# Nanobody replacements against a Methanobrevibacter GNAT family acetyltransferase

Target acetyltransferase sequence: METILTNEKDERFIELSNELNNEYYSNIGEDSLKYLDYNTLEDPHVVLLVLNWGNPIACASYRIFDEQSVEIRRVYVKKRYRNKKIAYKLVKALEKLAMENNFKYSIIETGSENMAAINLYKKLGYEKIDNFGFFKDDDACICMRKEFKTLIF

Starting nanobody (VHH) sequence: QVQLQESGGGLVQPGGSLRLSCAASGDFNSDSIVGWYRQAPGHQRELVAVKSSFGPPTYTESVKGRFTISRDNARKMVYLQMNSLKPEDTAVYYCNARVATFRGLNVGFYDYWGQGTQVTVSS

Predicted complex (target, then binder):
Amino acid sequence: METILTNEKDERFIELSNELNNEYYSNIGEDSLKYLDYNTLEDPHVVLLVLNWGNPIACASYRIFDEQSVEIRRVYVKKRYRNKKIAYKLVKALEKLAMENNFKYSIIETGSENMAAINLYKKLGYEKIDNFGFFKDDDACICMRKEFKTLIF
Amino acid sequence: QVQLQESGGGLVQPGGSLRLSCAASGDFNSDSIVGWYRQAPGHQRELVAVKSSFGPPTYTESVKGRFTISRDNARKMVYLQMNSLKPEDTAVYYCNARVATFRGLNVGFYDYWGQGTQVTVSS
Repeated sequence: METILTNEKDERFIELSNELNNEYYSNIGEDSLKYLDYNTLEDPHVVLLVLNWGNPIACASYRIFDEQSVEIRRVYVKKRYRNKKIAYKLVKALEKLAMENNFKYSIIETGSENMAAINLYKKLGYEKIDNFGFFKDDDACICMRKEFKTLIF
Repeated sequence: QVQLQESGGGLVQPGGSLRLSCAASGDFNSDSIVGWYRQAPGHQRELVAVKSSFGPPTYTESVKGRFTISRDNARKMVYLQMNSLKPEDTAVYYCNARVATFRGLNVGFYDYWGQGTQVTVSS
């Protein structure tokens, strides 16, 4: 199992991102379609891919949200590889990358009924915040944020 | 492995300008954090400027407004434009790349350094 650092133009990442879109559509139907423009990969992303025997099995990414914050996006693990803490470890790695780039906060948005994602981010130390931007009046979404702590050793 | 080679140092009068270049080769990628550090005789190496591919660069206070870090990921080049040079800027300048490494799903970081280029601002 190999982790690689890449970007939003990597075709393997785009393929996994499309699988995520299809799974989301499969779960909530046409309600998912209103988020397609938001879920595009047009701006720069820091991308982690997990390869098993050269095959992409999982991804996670972040983009810049503002001067101090990144937004974590496109966290996906193929079904047969779930329940192995892969998503948790990928988000932890992205947080370390963001901290090395001097970001102080990490933000996510997810569906209010996506309990797997909500529980994942709670375990990672994220807290609910008021919805913002595209999601400001969208009760079907929850926004969460984590402040990275500077530790003195 | 990453190899870094600085160029563009030299002797300059106070108030002058220099542009340092750093050519990267090997496993250098666009997500590496690049930077310039300097070391004057009898002092510890200090940060001058740092930049990732994203976000704004960070500068040490004494060079803000005078120095500009930039990068060209396609050409694997890192630059430091130094304007309004002062005798206090005299030092060996080192290019740095901090590269993410992975052990399974765990990320670590490794620093690569160039050999340095001397900048001397005559008093």

The target site combined strand residues, including Thr3, Leu5, Val46, Leu48 and Ile64, with a helical face running from Ile86 to Asn101. The binder's CDR1 touched target Leu5, Glu100 and Asn101, its CDR2 reached target Asn101 and the patch around Val46, and its CDR3 lay across both strands and helix. Numbering is sequential along each chain and follows no antibody scheme.

All structures and binding outcomes here came from computation, and none was measured experimentally. Each mutant was made from, and compared with, the working design, meaning the best nanobody up to that point.

1. G55D in CDR2 together with F102L in CDR3 gave a far poorer predicted binder. Binder Gly55 had only grazed target Ile64, while binder Phe102 had rested on target Thr3 and Leu48. The mutant could not be placed reliably on the target. Either a charge near a hydrophobic patch or the loss of the aromatic ring might have been responsible, and neither replacement was kept.

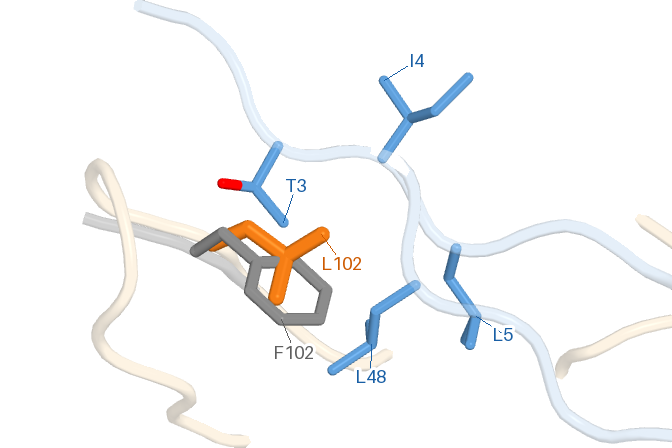
F102L is shown with the old side chain in gray, the new one in orange, and target Thr3, Ile4, Leu5 and Leu48 in blue. Each close-up shows one of several predicted models, with close polar atoms joined by dashes; the text goes by what most predictions agree on, which may be fewer bonds.

2. D31H in CDR1 made the nanobody more likely to bind, by the model. The aspartate had leaned on target Leu5. Histidine kept that contact, also lay against target Thr6, and hydrogen-bonded to the Thr6 backbone. A ring able both to pack and to hydrogen-bond probably suited this stretch of strand. The mutant became the working design.

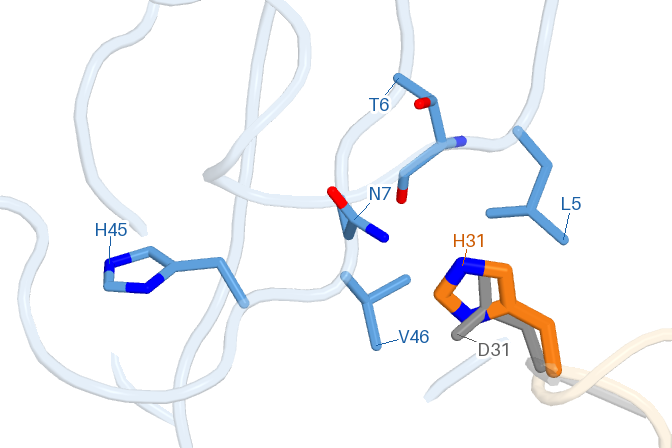
D31H is shown beside target Leu5, Thr6, Asn7, His45 and Val46.

3. F54W in CDR2 left predicted binding about the same. Phenylalanine had touched target Pro44, His45, Val46 and Ile64, whereas tryptophan retained Val46 and Ile64. This hydrophobic patch seemed to accept a larger ring without rewarding it, and the working design kept Phe54.

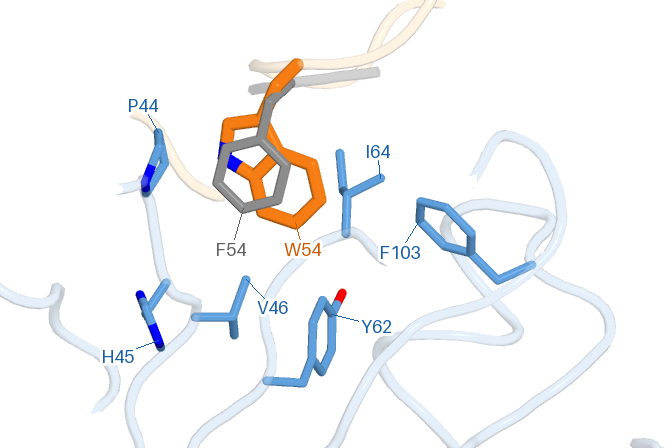
F54W is shown with target Pro44, His45, Val46, Tyr62, Ile64 and Phe103.

4. With S52R in CDR2, the mutant was a better predicted binder. Serine had touched and hydrogen-bonded to target Asn101. Arginine lay along target Asn101 and Asn102 and bonded to the backbone of target Glu100. Its length and positive charge plausibly suited the end of the helix, where backbone carbonyls tend to be exposed. The gain came although binder Ile33, Phe54 and Leu105 lost touch with target Asn101, His45 and Leu90, respectively. S52R joined D31H in the working design.

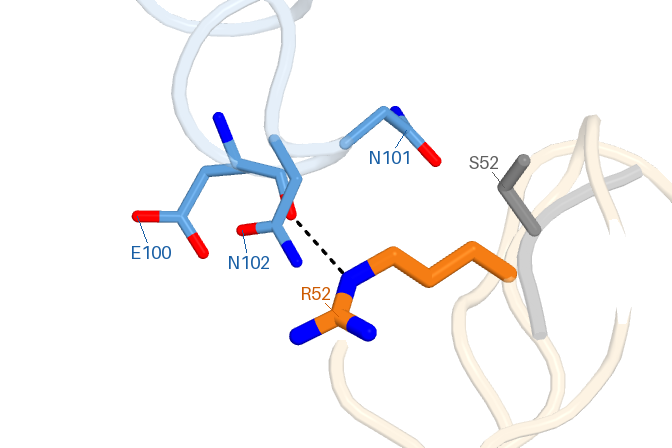
S52R is shown beside target Glu100, Asn101 and Asn102.

5. The CDR3 replacement F102P was far less likely to bind, by the model, and was dropped. Binder Phe102 had covered target Thr3, Leu48 and Ala93, spanning strands and helix. No dependable binding arrangement emerged with proline, which removed the aromatic surface and may also have distorted the loop by restricting its backbone.

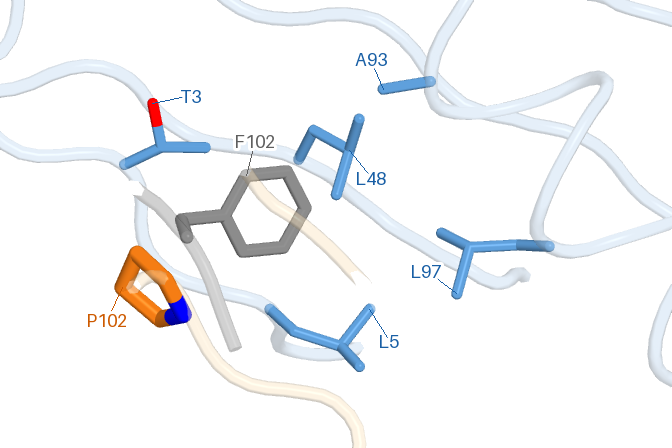
F102P is overlaid on the earlier design's pose, with target Thr3, Leu5, Leu48, Ala93 and Leu97.

6. F109N in CDR3 produced a far poorer predicted binder. The phenylalanine ring had lain against Lys96, Leu97 and Glu100 on the target helix. Asparagine offered only a hydrogen bond to that glutamate, apparently a poor exchange for broad nonpolar contact. Binder Phe109 stayed.

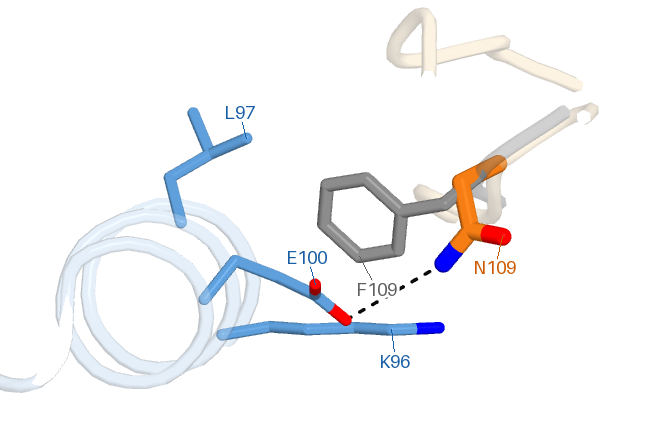
F109N is shown with target Lys96, Leu97 and Glu100.

7. Combining F102Y and G104R in CDR3 made binding much less likely, by the model. Binder Phe102 had sat on target Thr3, Leu48 and Ala93, and the backbone of binder Gly104 had hydrogen-bonded to target Thr3. The mutant's placement was too uncertain to read new contacts. The added hydroxyl may have fitted badly, or arginine may have crowded a turn that needed glycine. Both were discarded.

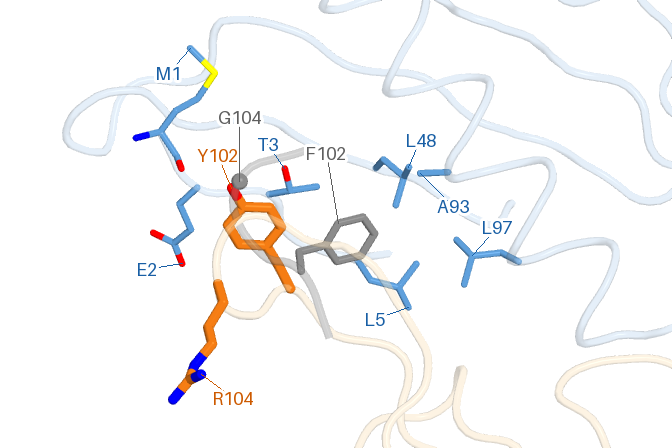
F102Y and G104R are overlaid on the earlier design's pose, with target residues including Thr3, Leu48 and Ala93.

8. The mutant carrying R52M in CDR2 and L105W in CDR3 was a much poorer predicted binder and was set aside. Methionine still touched target Asn101 and Asn102 but lacked arginine's bond to the Glu100 backbone. Tryptophan kept leucine's contacts with target Val50, Ile86 and Lys89 and added Leu90. Binder Ile33, Phe54 and Arg98 also gained packing, but binder Gly104 lost its backbone bond to target Thr3. The lost hydrogen bonds may have outweighed the extra packing, though neither replacement was tested alone.

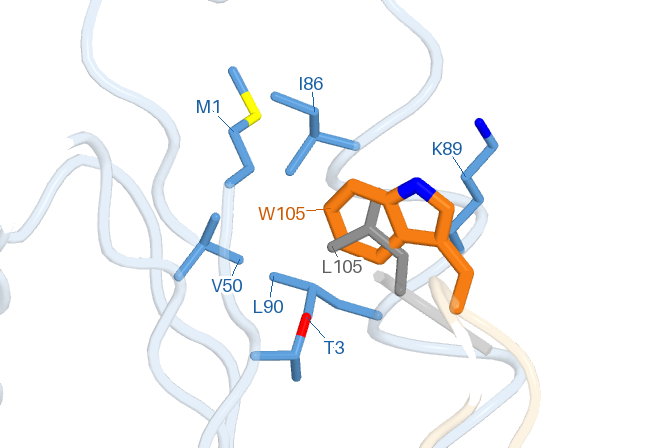
L105W is shown with target Met1, Thr3, Val50, Ile86, Lys89 and Leu90.

9. H31F in CDR1 with F109G in CDR3 was far less likely to bind, by the model. Binder Phe31 touched target Leu5 and Thr6 but could not form histidine's bond to the Thr6 backbone, and binder Gly109 made no lasting target contact. Binder Arg98 lost its salt bridge to target Glu100, while binder Arg52 shifted from that residue's backbone to those of target Glu67 and Asn101. Mutant 6 suggested that losing the ring at binder position 109 could explain much of the decline. Neither replacement was retained.

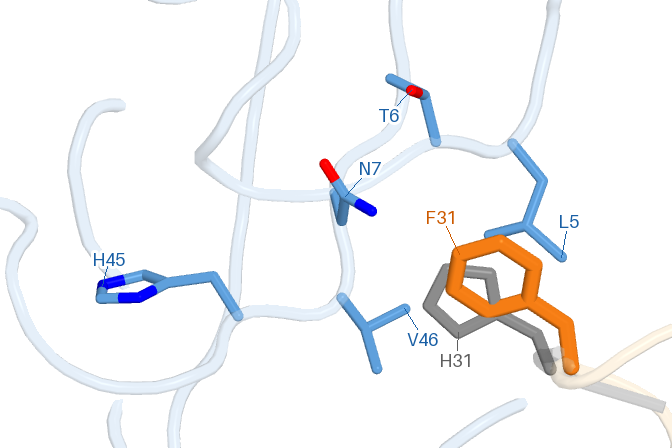
H31F is shown beside target Leu5, Thr6, Asn7, His45 and Val46.

10. After T58E in CDR2, the nanobody was about as likely to bind as before, by the model. Threonine had made no consistent contact, and glutamate merely brushed target Asn102. The position seemed too peripheral for this change to matter, and the binder kept Thr58.

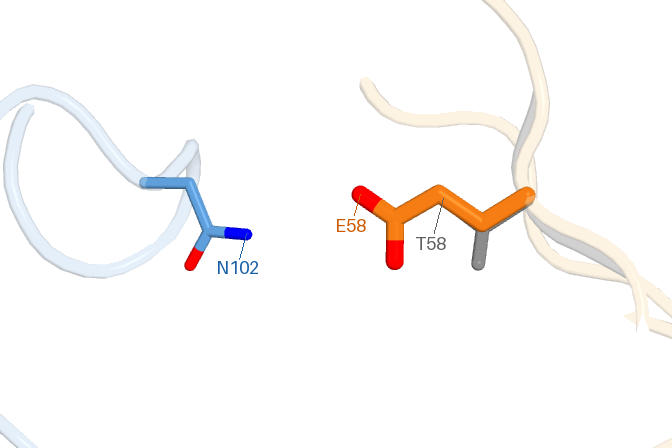
T58E is shown near target Asn102.

11. A100Y and F109N, both in CDR3, yielded a far poorer predicted binder. Binder Ala100 had only skimmed target Leu5 and Leu97, and tyrosine there settled against target Leu97 and Glu100. Binder Asn109, however, gave up phenylalanine's helix packing and scarcely reached target Glu100. A new ring nearby apparently could not stand in for the one removed, and the pair was dropped.

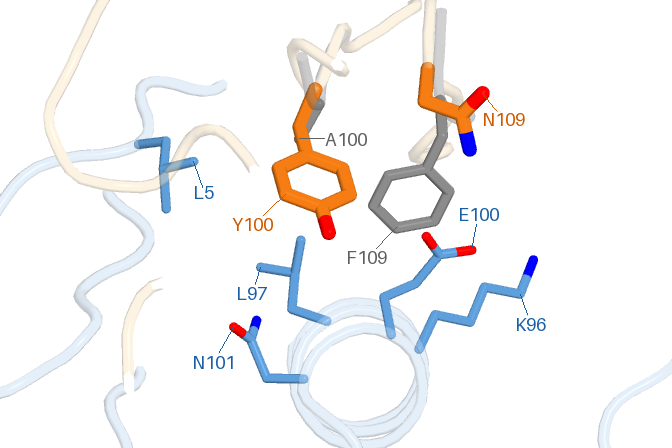
A100Y and F109N are shown with target Leu5, Lys96, Leu97, Glu100 and Asn101.

12. R52K in CDR2 gave a comparable predicted binder. Lysine lost the contact with target Asn102, but still touched target Asn101 and bonded to the Glu100 backbone. This supported the idea that a long, positively charged hydrogen-bond donor mattered more than arginine's particular shape. The working design retained Arg52.

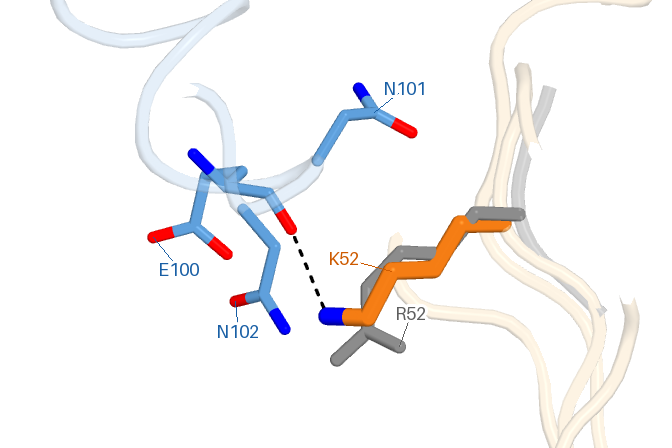
R52K is shown beside target Glu100, Asn101 and Asn102.

13. Pairing A100E with F109L in CDR3 left the mutant much less likely to bind, by the model. The binder's new glutamate packed against target Leu5, which alanine had hardly reached. Leucine held target Lys96 and Glu100 but lost phenylalanine's contact with Leu97, and binder Val107 gained a backbone hydrogen bond to target Lys96. Reduced helix coverage, a charge beside hydrophobic residues, or both may have been costly. Neither replacement went forward.

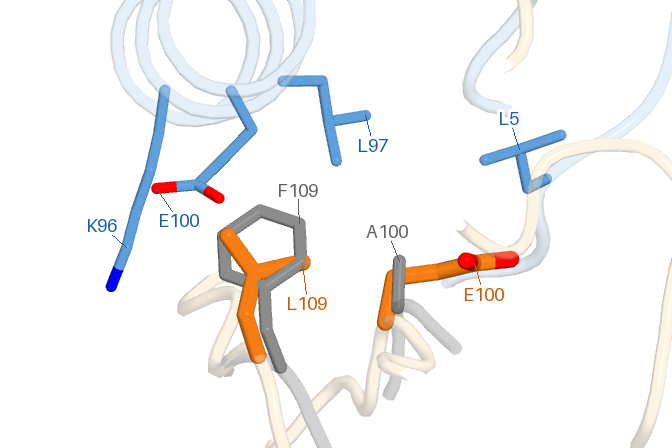
F109L and A100E are shown with target Leu5, Lys96, Leu97 and Glu100.

14. The CDR3 mutant F109Y was a poorer predicted binder. Like phenylalanine, tyrosine lay on target Lys96, Leu97 and Glu100, and binder Val107 even gained a backbone bond to target Lys96. The contacts did not explain the decline, and the binder kept Phe109.

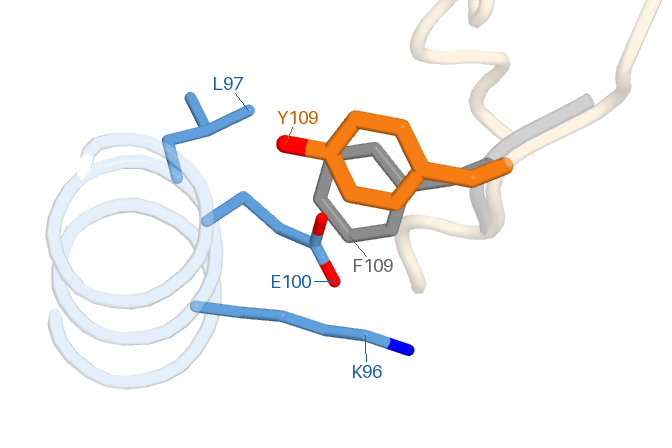
F109Y is shown with target Lys96, Leu97 and Glu100.

15. S53K in CDR2 together with N106E in CDR3 made binding more likely, by the model. Lysine preserved serine's backbone hydrogen bond to target Asn101 and added packing against target Val46. Binder Asn106 had lacked a stable contact, whereas glutamate lightly touched target Lys89 and Lys96, whose charges could attract it. Binder Phe54 also gained contact with target Tyr62. Added packing, charge complementarity or both may have helped, and the two replacements entered the working design together.

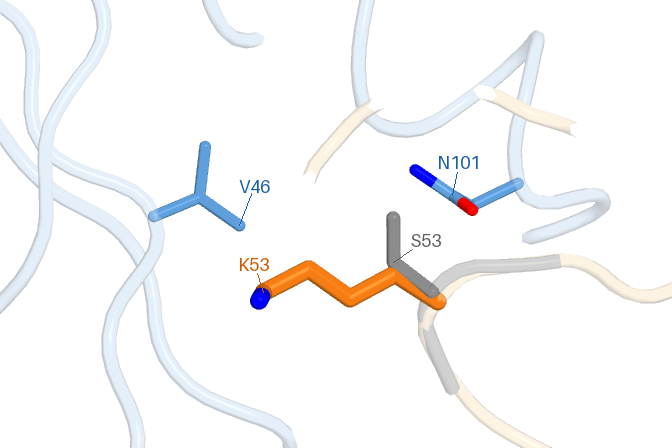
S53K is shown with target Val46 and Asn101.

16. R52I in CDR2 resulted in a poorer predicted binder. Isoleucine touched target Asn101 but lost arginine's contact with target Asn102 and its bond to the Glu100 backbone. A short, branched, nonpolar side chain cannot supply that bond, which probably explained why it fared worse than lysine had. Binder Arg52 was retained.

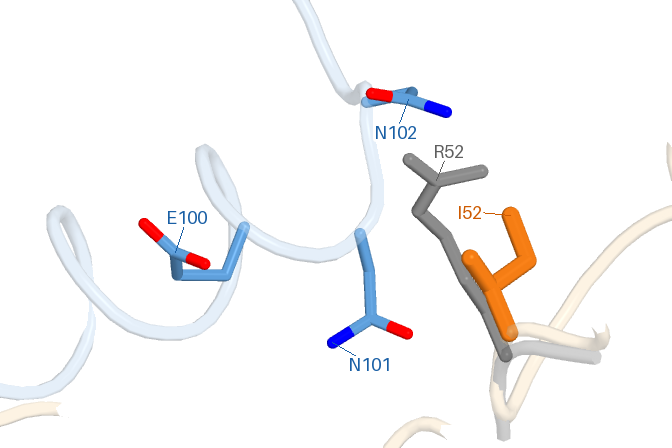
R52I is shown beside target Glu100, Asn101 and Asn102.

The best design overall carried D31H, S52R, S53K and N106E, and its interface was modelled with confidence. It was a far better predicted binder than the starting nanobody.

Final nanobody sequence: QVQLQESGGGLVQPGGSLRLSCAASGDFNSHSIVGWYRQAPGHQRELVAVKRKFGPPTYTESVKGRFTISRDNARKMVYLQMNSLKPEDTAVYYCNARVATFRGLEVGFYDYWGQGTQVTVSS

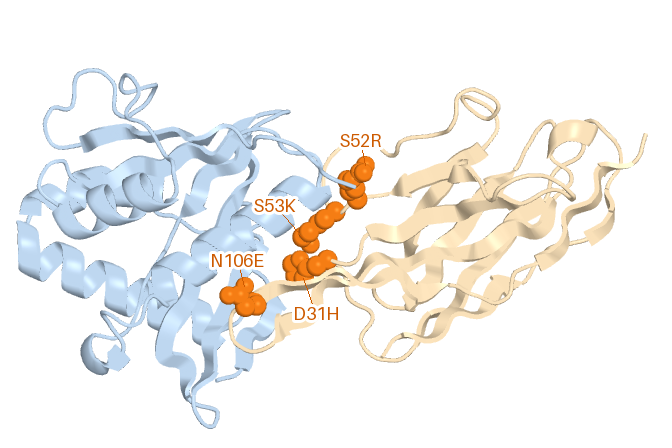
The final complex is shown with the target in pale blue, the binder in pale orange, and the side chains that differ from the start as orange spheres.

Against this target, the predictions favored a hydrophobic CDR3 face supported by hydrogen bonds to the target backbone. Phenylalanine was preferred at binder position 109, over target Lys96, Leu97 and Glu100, and at binder position 102, over target Thr3, Leu48 and Ala93, although only proline was tested alone there. Binder Leu105 and Val107 extended that face, binder Gly104 bonded to target Thr3, and binder Ile33 and Arg98 met target Glu100 through packing and a salt bridge, respectively.

Elsewhere on the binder, the predictions favored histidine at 31 to reach the target Thr6 backbone, arginine or lysine at 52 to reach the target Glu100 backbone, and phenylalanine or tryptophan at 54 against target Val46 and Ile64. Binder Lys53 and Glu106 were favored as a pair. The predictions argued against smaller or more polar side chains at binder position 109, proline at 102 and nonpolar residues at 52, and against assuming that extra contacts make a better design.